The surface this nanobody covers on its target, a bacterial DUF1844 domain-containing protein, runs across several helices and onto a neighbouring loop. Leucines, an isoleucine, a methionine and a tryptophan give it hydrophobic patches, interspersed with glutamines and aspartates.

The target's sequence is: MADQDSNLPQKAPSVYDHIAMMIQQMAHVCWAKLGLQPDTITGKLEQNLEEAKVAIDVVASLVRVLEPQLDEEDRRQLQGMLRDLRLNFVQKSTEASS

The starting nanobody is: EVQLVESGGGLVQPGGSLRLSCAASGRTDSIDANGWFRQAPGKGRELVASIRVRGGRTYYPDSVEGRFTISRDNAKRMVYLQMNSLRAEDTAVYYCAAPESNRWNPAYRYWGQGTQVTVSS

Predicted starting complex, target first:
């Protein structure tokens, strides 16, 4: 196994860099569970609204923590995405009940 | 912004073929995927083909696998959907879609107005 580091690291990512990566990954999960994009692992289109709700709630929590650290453009984009996710969840839930 | 315009729809007999085209204009630099969706009367919108710009990986649901082929021509800013062995159940409005230039939101944001495909004897 290669040693963890034979080079001097430049700088460790902040917790906010990690949260940003978690949001990006979980956003893909949200859209896949809404059935609007193929799953990034299996490549298949499969809807699961219970898991979509969980994923969206997780994204909302992460966004709340991250947004004070972001510039105006990133904040608008994140809030816009969250609104899109919620709108699509409602639309898909309505279609499933009918 | 990105503008998408579909063309190539029409009336075709079962077993026939159509090729749909999607012209993209505007700020297309960071588009990393394209998709084709369809919506039949009284049904929700469903994905029928997607392609990633990097690697060219494609996806098709079982209902069209082996019959539909998505492709891109980056130089012409065109996306195509070749539809073969068409069936009555393929009748729908077909939409071309692309994601926005948004590092956070991978969803398809830009949509064309749609082109009607009718498969009828």
């Amino acid at each position: 196994m290669a040693d963890q580091d034979s080079n001097l690291p430049q700088k460790a990512p902040s917790v906010y860099d990690h949260i940003a990566m978690m949001i990006q990954q979980m956003a893909h999960v949200c859209w896949a569970k809404l059935g609007l994009q193929p799953d990034t692992i299996t490549g298949k289109l499969e809807q699961n609204l219970e898991e979509a709700k969980v994923a969206i709630d997780v994204v909302a929590s992460l966004v709340r923590v991250l947004e004070p650290q972001l510039d105006e453009e990133d904040r608008r984009q994140l809030q816009g995405m969250l609104r899109d996710l919620r709108l699509n969840f409602v639309q898909k839930s309505t279609e499933a009940s009918s | 912004e990105v503008q998408l315009v579909e063309s190539g729809g029409g009336l075709v007999q079962p077993g026939g073929s159509l090729r749909l085209s999607c012209a993209a204009s505007g700020r297309t630099d960071s588009i990393d995927a394209n998709g084709w969706f369809r919506q039949a009367p009284g049904k929700g919108r469903e994905l029928v083909a997607s392609i990633r710009v990097r690697g060219g990986r494609t996806y098709y649901p079982d209902s069209v696998e082996g019959r539909f082929t998505i492709s891109r021509d980056n130089a012409k800013r065109m996306v195509y959907l070749q539809m073969n062995s068409l069936r009555a159940e393929d009748t729908a409005v077909y939409y071309c879609a692309a994601p926005e230039s948004n590092r956070w939101n991978p969803a398809y944001r830009y949509w064309g107005q749609g082109t009607q495909v009718t498969v009828s004897s």

All structures and binding outcomes here are computational estimates, and none has been measured. Residues are numbered sequentially along each chain, not by an antibody scheme. Each candidate edits the best binder so far, the incumbent, and is compared with it.

## Positions 105, 106 and 108

With arginine in place of Asn105, threonine in place of Pro106 and serine in place of Tyr108, is binding tightened or loosened? Loosened, by prediction. In the incumbent's CDR3 loop, Asn105 hydrogen-bonds to target Trp31 and Asp84, Pro106 rests against target Ala27, His28 and Trp31, and Tyr108 meets target Gln37. The candidate cannot be placed reliably, so its own contacts are unknown.

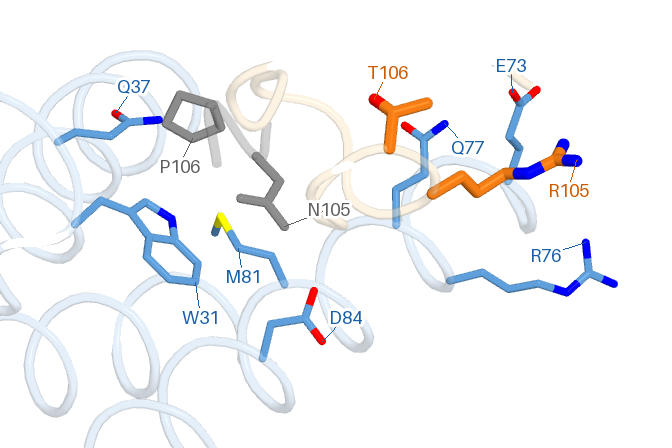
Arginine in place of Asn105 and threonine in place of Pro106, overlaid on the earlier pose, with old side chains gray, new ones orange and target residues including Trp31, Gln37 and Asp84 blue. In every panel, a dashed line is a polar contact in that particular model; a bond that most other predictions lack is treated as absent in the text.

## Threonines in CDR3

What would you expect from threonine in place of each of Ser101, Asn102 and Ala107? Probably weaker binding, the model says, with no dependable pose. Ser101 grazes target Gln77, Asn102 leans on it, and Ala107 lies against target Trp31. A branched threonine might crowd that ring, though the three edits cannot be separated.

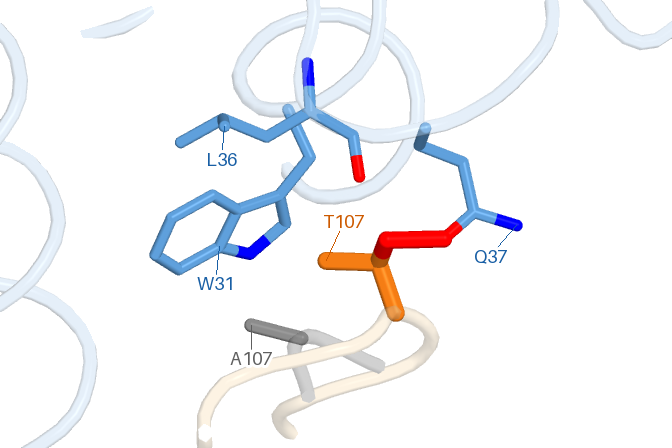
Threonine in place of Ala107, beside target Trp31, Leu36 and Gln37.

## Positions 59, 102 and 105

How do leucine in place of Tyr59, serine in place of Asn102 and glutamine in place of Asn105 alter the interaction? The predicted interaction is diminished, and its geometry uncertain. Tyr59, in CDR2, covers the target's loop at Pro38, Gly43, Lys44 and Leu45 and hydrogen-bonds to the backbone of that leucine. Its replacement has no side-chain group for such a bond, while both CDR3 edits change the reach of a polar contact.

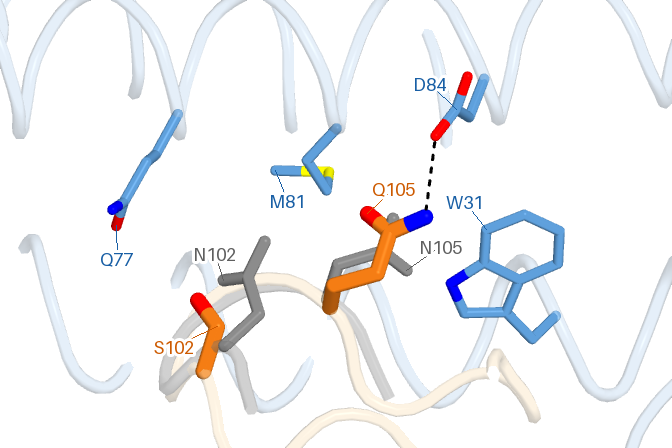
Glutamine in place of Asn105 and serine in place of Asn102, with target Trp31, Gln77, Met81 and Asp84.

## Positions 59, 101 and 105

Is a candidate with phenylalanine in place of Tyr59, glycine in place of Ser101 and methionine in place of Asn105 an upgrade or a downgrade? A predicted downgrade. Phenylalanine keeps the ring but drops the hydroxyl, methionine gives up the amide that bonds to target Trp31 and Asp84, and glycine may slacken CDR3. Without a trustworthy pose, any could be responsible.

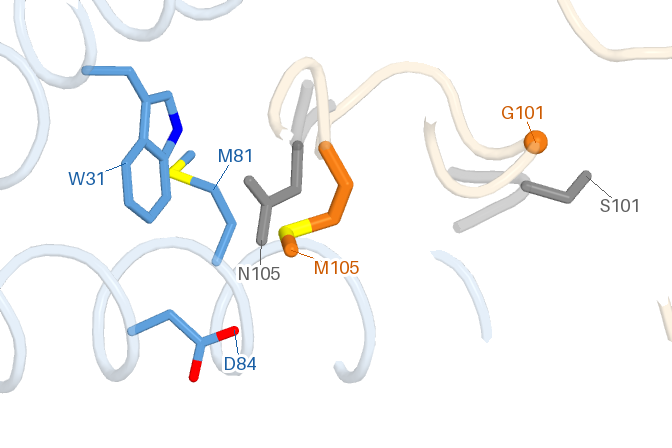
Methionine in place of Asn105 and glycine in place of Ser101, with target Trp31, Met81 and Asp84.

## Positions 50, 52 and 106

What do aspartate in place of Ser50, tryptophan in place of Arg52 and glycine in place of Pro106 do to binding? They impair it in the model, leaving no clear arrangement. In CDR2, Ser50 only brushes target Pro38, and Arg52 has no lasting partner. Glycine removes the rigid proline ring that sits on the target's helix, a plausible but unproven cause.

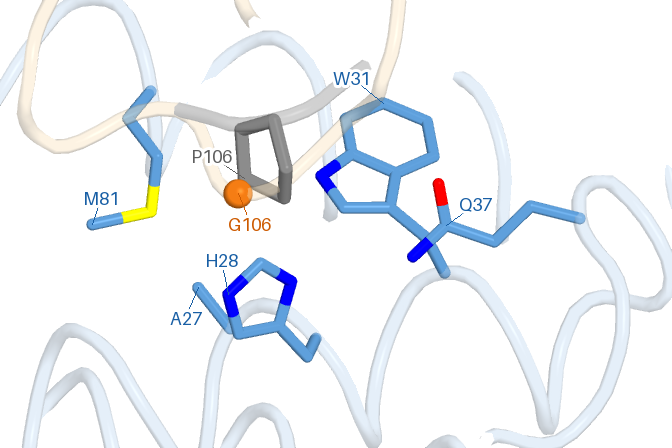
Glycine in place of Pro106, near target Ala27, His28 and Trp31.

## The middle of CDR3

With glutamate in place of Trp104, aspartate in place of Asn105 and valine in place of Pro106, does binding tighten or loosen? It is predicted to loosen, and the pose is unresolved. Trp104 nestles among target Ala20, Ile23, Gln24, Leu66 and Leu78 and hydrogen-bonds to target Asp74. Glutamate would bring a negative charge to a greasy site beside another acid, although the neighbouring edits may also contribute.

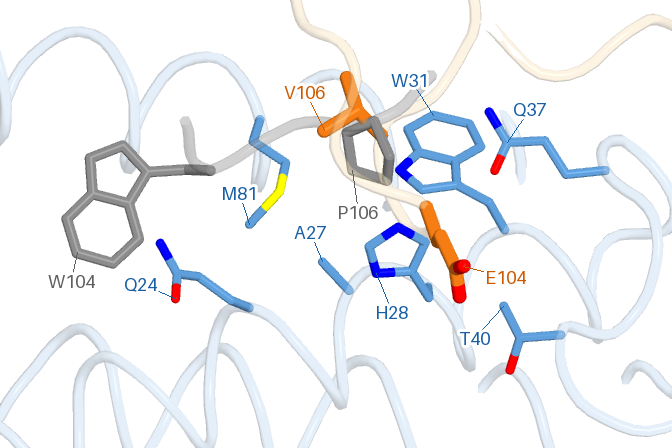
Glutamate in place of Trp104 and valine in place of Pro106, overlaid on the earlier pose near target Gln24, Ala27, His28 and Trp31.

## Lysine at 105

What do you expect of lysine in place of Asn105, by itself? Weaker binding is the prediction. A salt bridge to target Asp84 might seem possible, yet no convincing complex emerges. Asparagine also bonds to target Trp31 and touches target Met81, and perhaps a flexible cation is poorly suited to those partly hydrophobic surroundings.

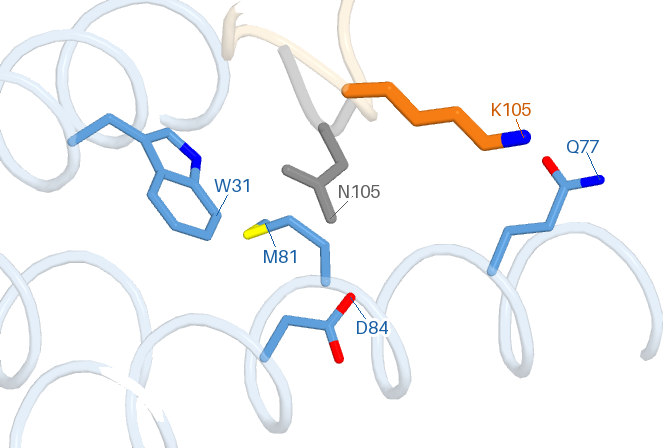
Lysine in place of Asn105, among target Trp31, Gln77, Met81 and Asp84.

## Aspartate at 55

How does aspartate in place of Gly55 alter the interaction? The computed interaction is enhanced, and this candidate becomes the incumbent. Neither residue at this CDR2 position keeps contact with the target. In the framework, binder Pro61 gains contact with target Leu45, while binder Leu47 leaves target Pro38. The effect may be indirect, since nothing at the edited site explains it.

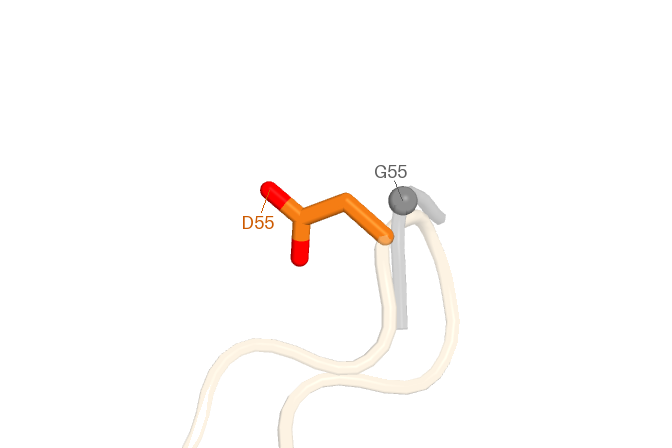
Aspartate in place of Gly55, with no target residue near enough to draw.

## Positions 50, 59 and 106

Do isoleucine in place of Ser50, histidine in place of Tyr59 and isoleucine in place of Pro106 make an upgrade or a downgrade? A downgrade, as modelled, with no settled pose. The CDR2 edits both change what faces target Pro38. Replacing proline may disturb its fit against target Trp31 and its backbone hydrogen bond to target Gln37, but no single edit can be blamed.

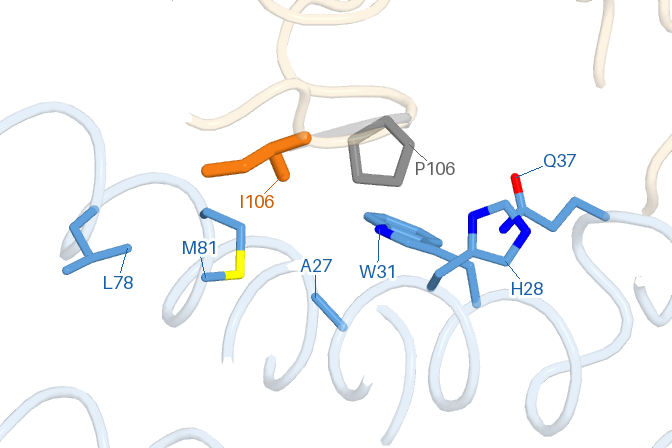
Isoleucine in place of Pro106, near target Ala27, His28, Trp31 and Gln37.

## Positions 103 to 105

What happens to binding with tyrosine in place of Arg103, leucine in place of Trp104 and tyrosine in place of Asn105? Predicted binding is impaired, and the new contacts cannot be established. Tyrosine cannot keep the salt bridge from Arg103 to target Asp74. Leucine is hydrophobic, but lacks tryptophan's breadth and its hydrogen bond to the same aspartate, so two links to that residue probably go together.

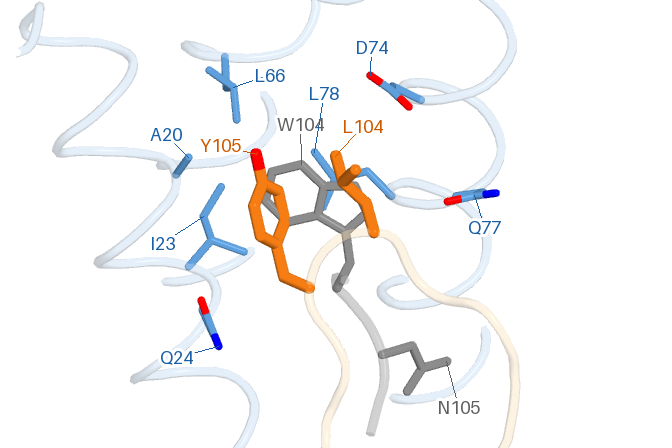
Leucine in place of Trp104 and tyrosine in place of Asn105, with target Ile23, Leu66, Asp74 and Leu78.

## Positions 103, 108 and 109

With leucine in place of Arg103, arginine in place of Tyr108 and glycine in place of Arg109, is binding tighter or looser? Looser, by the look of the prediction, which offers no firm placement. The charge paired with target Asp74 is again removed, along with the ring against target Gln37. Arg109 makes no regular contact, though glycine there could alter the loop's shape.

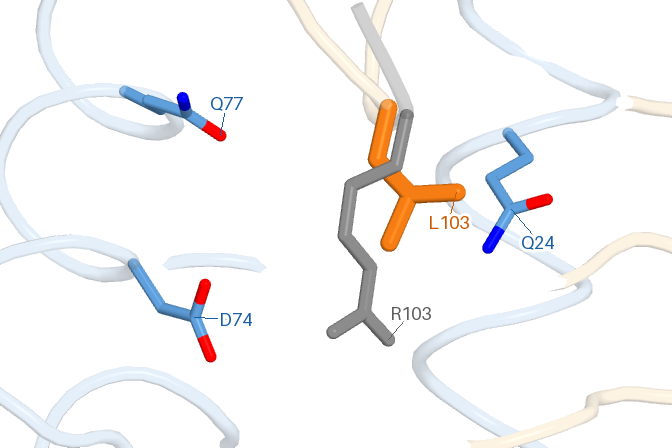
Leucine in place of Arg103, beside target Gln24, Asp74 and Gln77.

## Glycine at 107

What would you expect glycine in place of Ala107 to do, if anything? It is predicted to strengthen binding greatly, and is carried forward. Alanine presses on target Trp31, whereas glycine only skims target Trp31 and Gln37. Binder Asn102 now lies against target Gln77 and hydrogen-bonds to its backbone, while contacts with target Gly43, Leu45 and Glu95 are lost. Removing the methyl may let CDR3 settle more comfortably, but these exchanges hardly explain so large a gain.

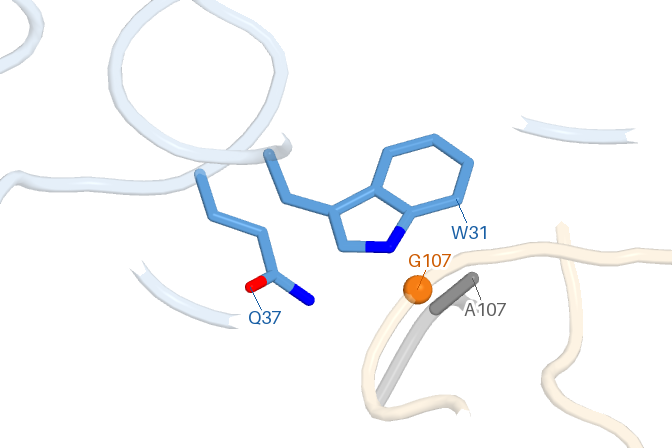
Glycine in place of Ala107, beside target Trp31 and Gln37.

## Positions 52, 99 and 101

How is the interaction altered by glutamate in place of Arg52, leucine in place of Pro99 and proline in place of Ser101? It is enhanced in the model, giving a new incumbent. Of the new residues, only Leu99 reaches the target with any consistency, just grazing its Gln37. Binder positions 101 and 102 lose hydrogen bonds to target Gln77, and Asn105 loses one to target Asp84.

Meanwhile the framework engages: binder Lys43 and the Gly44 backbone meet target Glu95, and binder Leu47 meets target Leu36. Relocating a proline might reshape CDR3 and tilt the nanobody, though the charge reversal could matter too.

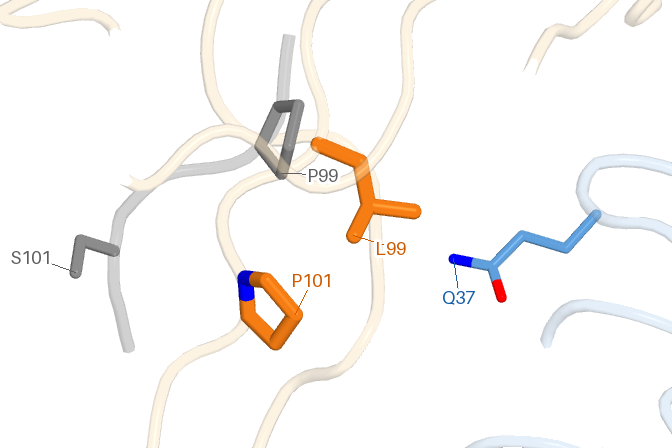
Proline in place of Ser101 and leucine in place of Pro99 near target Gln37, with the old binder overlaid on the new pose.

## Proline, glutamine and tyrosine

Are proline in place of Tyr59, glutamine in place of Asn102 and tyrosine in place of Asn105 an upgrade or a downgrade? Neither: the prediction is a sideways move, and the incumbent stays. Tyr105 spreads over target Trp31, Gln77, Gly80, Met81 and Asp84, trading a hydrogen bond to that tryptophan for one to the aspartate. Gln102 settles on target Gln77, while Pro59 keeps target Pro38 and Leu45 but loses Gly43. A large residue evidently can fit at 105, yet added contact need not improve predicted binding.

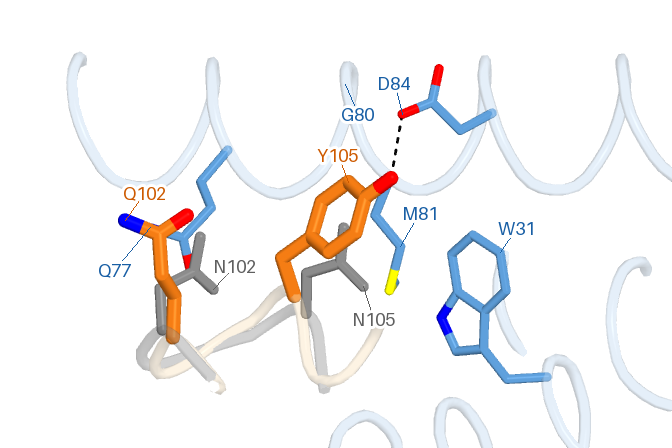
Tyrosine in place of Asn105 and glutamine in place of Asn102, with target Trp31, Gln77, Met81 and Asp84.

## Lysine at 104

What does lysine in place of Trp104 do to binding? It severely impairs predicted binding, and no credible pose remains. The incumbent's indole lies against target Ala20, Ile23, Leu66, Leu70 and Leu78 while donating a hydrogen bond to target Asp74. Lysine could in principle pair with that acid, but a slender charged chain apparently cannot stand in for a broad nonpolar ring.

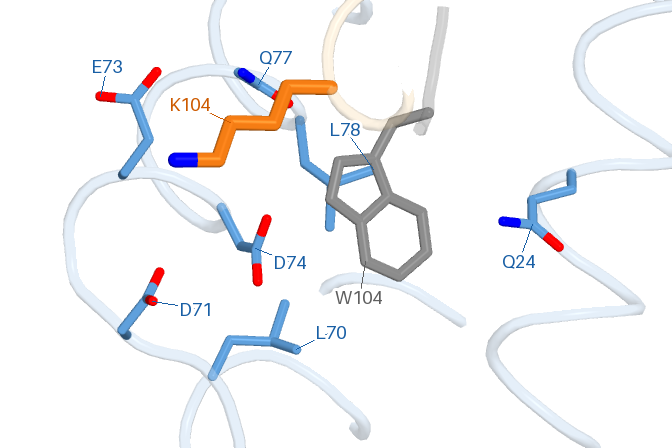
Lysine in place of Trp104, overlaid on the earlier pose near target Gln24, Leu70, Asp74 and Leu78.

## Positions 59, 99 and 105

With histidine in place of Tyr59, isoleucine in place of Leu99 and aspartate in place of Asn105, is binding tightened or loosened? Tightened, as computed, and all three are kept. His59 retains target Pro38 and Gly43 but releases Leu45, Ile99 still only brushes target Gln37, and binder Asn102 closes on target Gln77. Asp105 preserves asparagine's shape, its hydrogen bond to target Trp31 and its contact with target Met81, but puts a like charge near target Asp84. The contacts leave the gain largely unexplained.

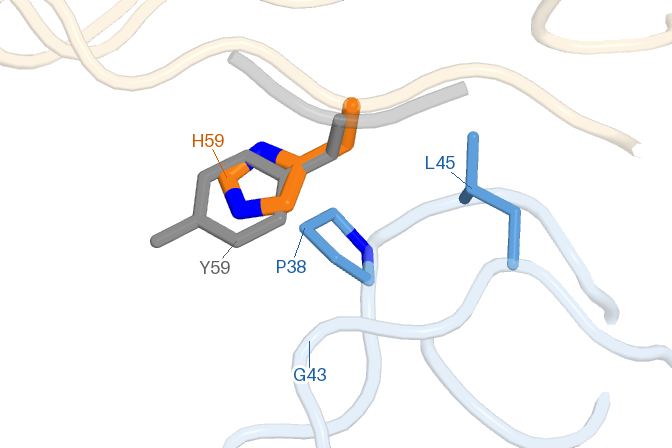
Histidine in place of Tyr59, with target Pro38, Gly43 and Leu45.

## Valine at 50

What would you expect from valine in place of Ser50? Much weaker binding, according to the model, so the incumbent stands. Both residues make only glancing contact with target Pro38, which does not account for the drop. Aspartate and isoleucine here also appear in losing candidates, suggesting a preference for something small, polar and uncharged.

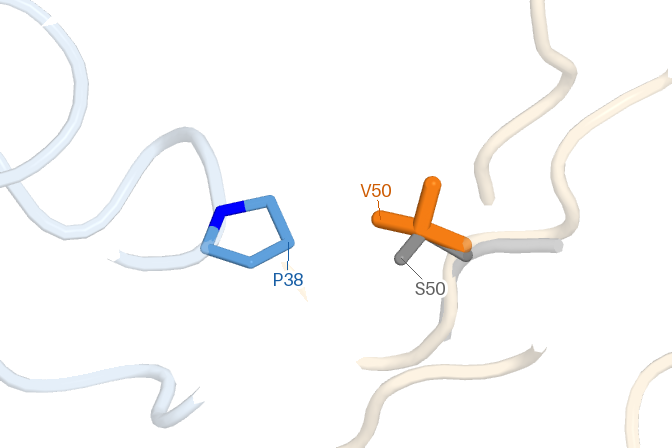
Valine in place of Ser50, beside target Pro38.

## What the target asks of a binder

The best design overall is the last incumbent, predicted to bind far better than the start. It carries Glu52, Asp55, His59, Ile99, Pro101, Asp105 and Gly107.

Its sequence is: EVQLVESGGGLVQPGGSLRLSCAASGRTDSIDANGWFRQAPGKGRELVASIEVRDGRTHYPDSVEGRFTISRDNAKRMVYLQMNSLRAEDTAVYYCAAIEPNRWDPGYRYWGQGTQVTVSS

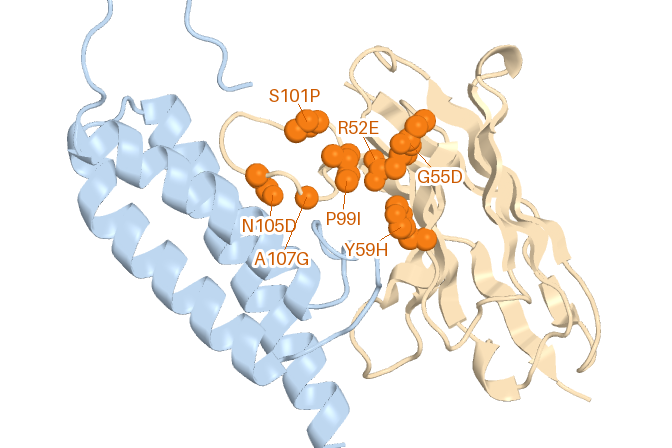
The whole final complex, with the target pale blue, the binder pale orange and side chains that differ from the start as orange spheres.

The predictions favor an interface centred on CDR3, above all on Trp104, whose ring covers the hydrophobic helical patch and bonds to target Asp74. They also favor keeping Arg103 for its salt bridge and Pro106 for its fit against target Ala27, His28 and Trp31, though these two are edited only alongside others. Position 105 does well with a short hydrogen-bond acceptor facing target Trp31, and 107 does best with glycine.

Around this core, the favored design sets a ring at 59 against target Pro38. Framework Phe37, Leu47 and Pro61 offer hydrophobic side chains to the loop's leucines, and the binder's backbone at 44 and 45 bonds to target Glu95 and Lys92. The predictions argue most clearly against lysine at 104 or 105 and valine at 50, and they caution against judging an edit by its direct contacts alone.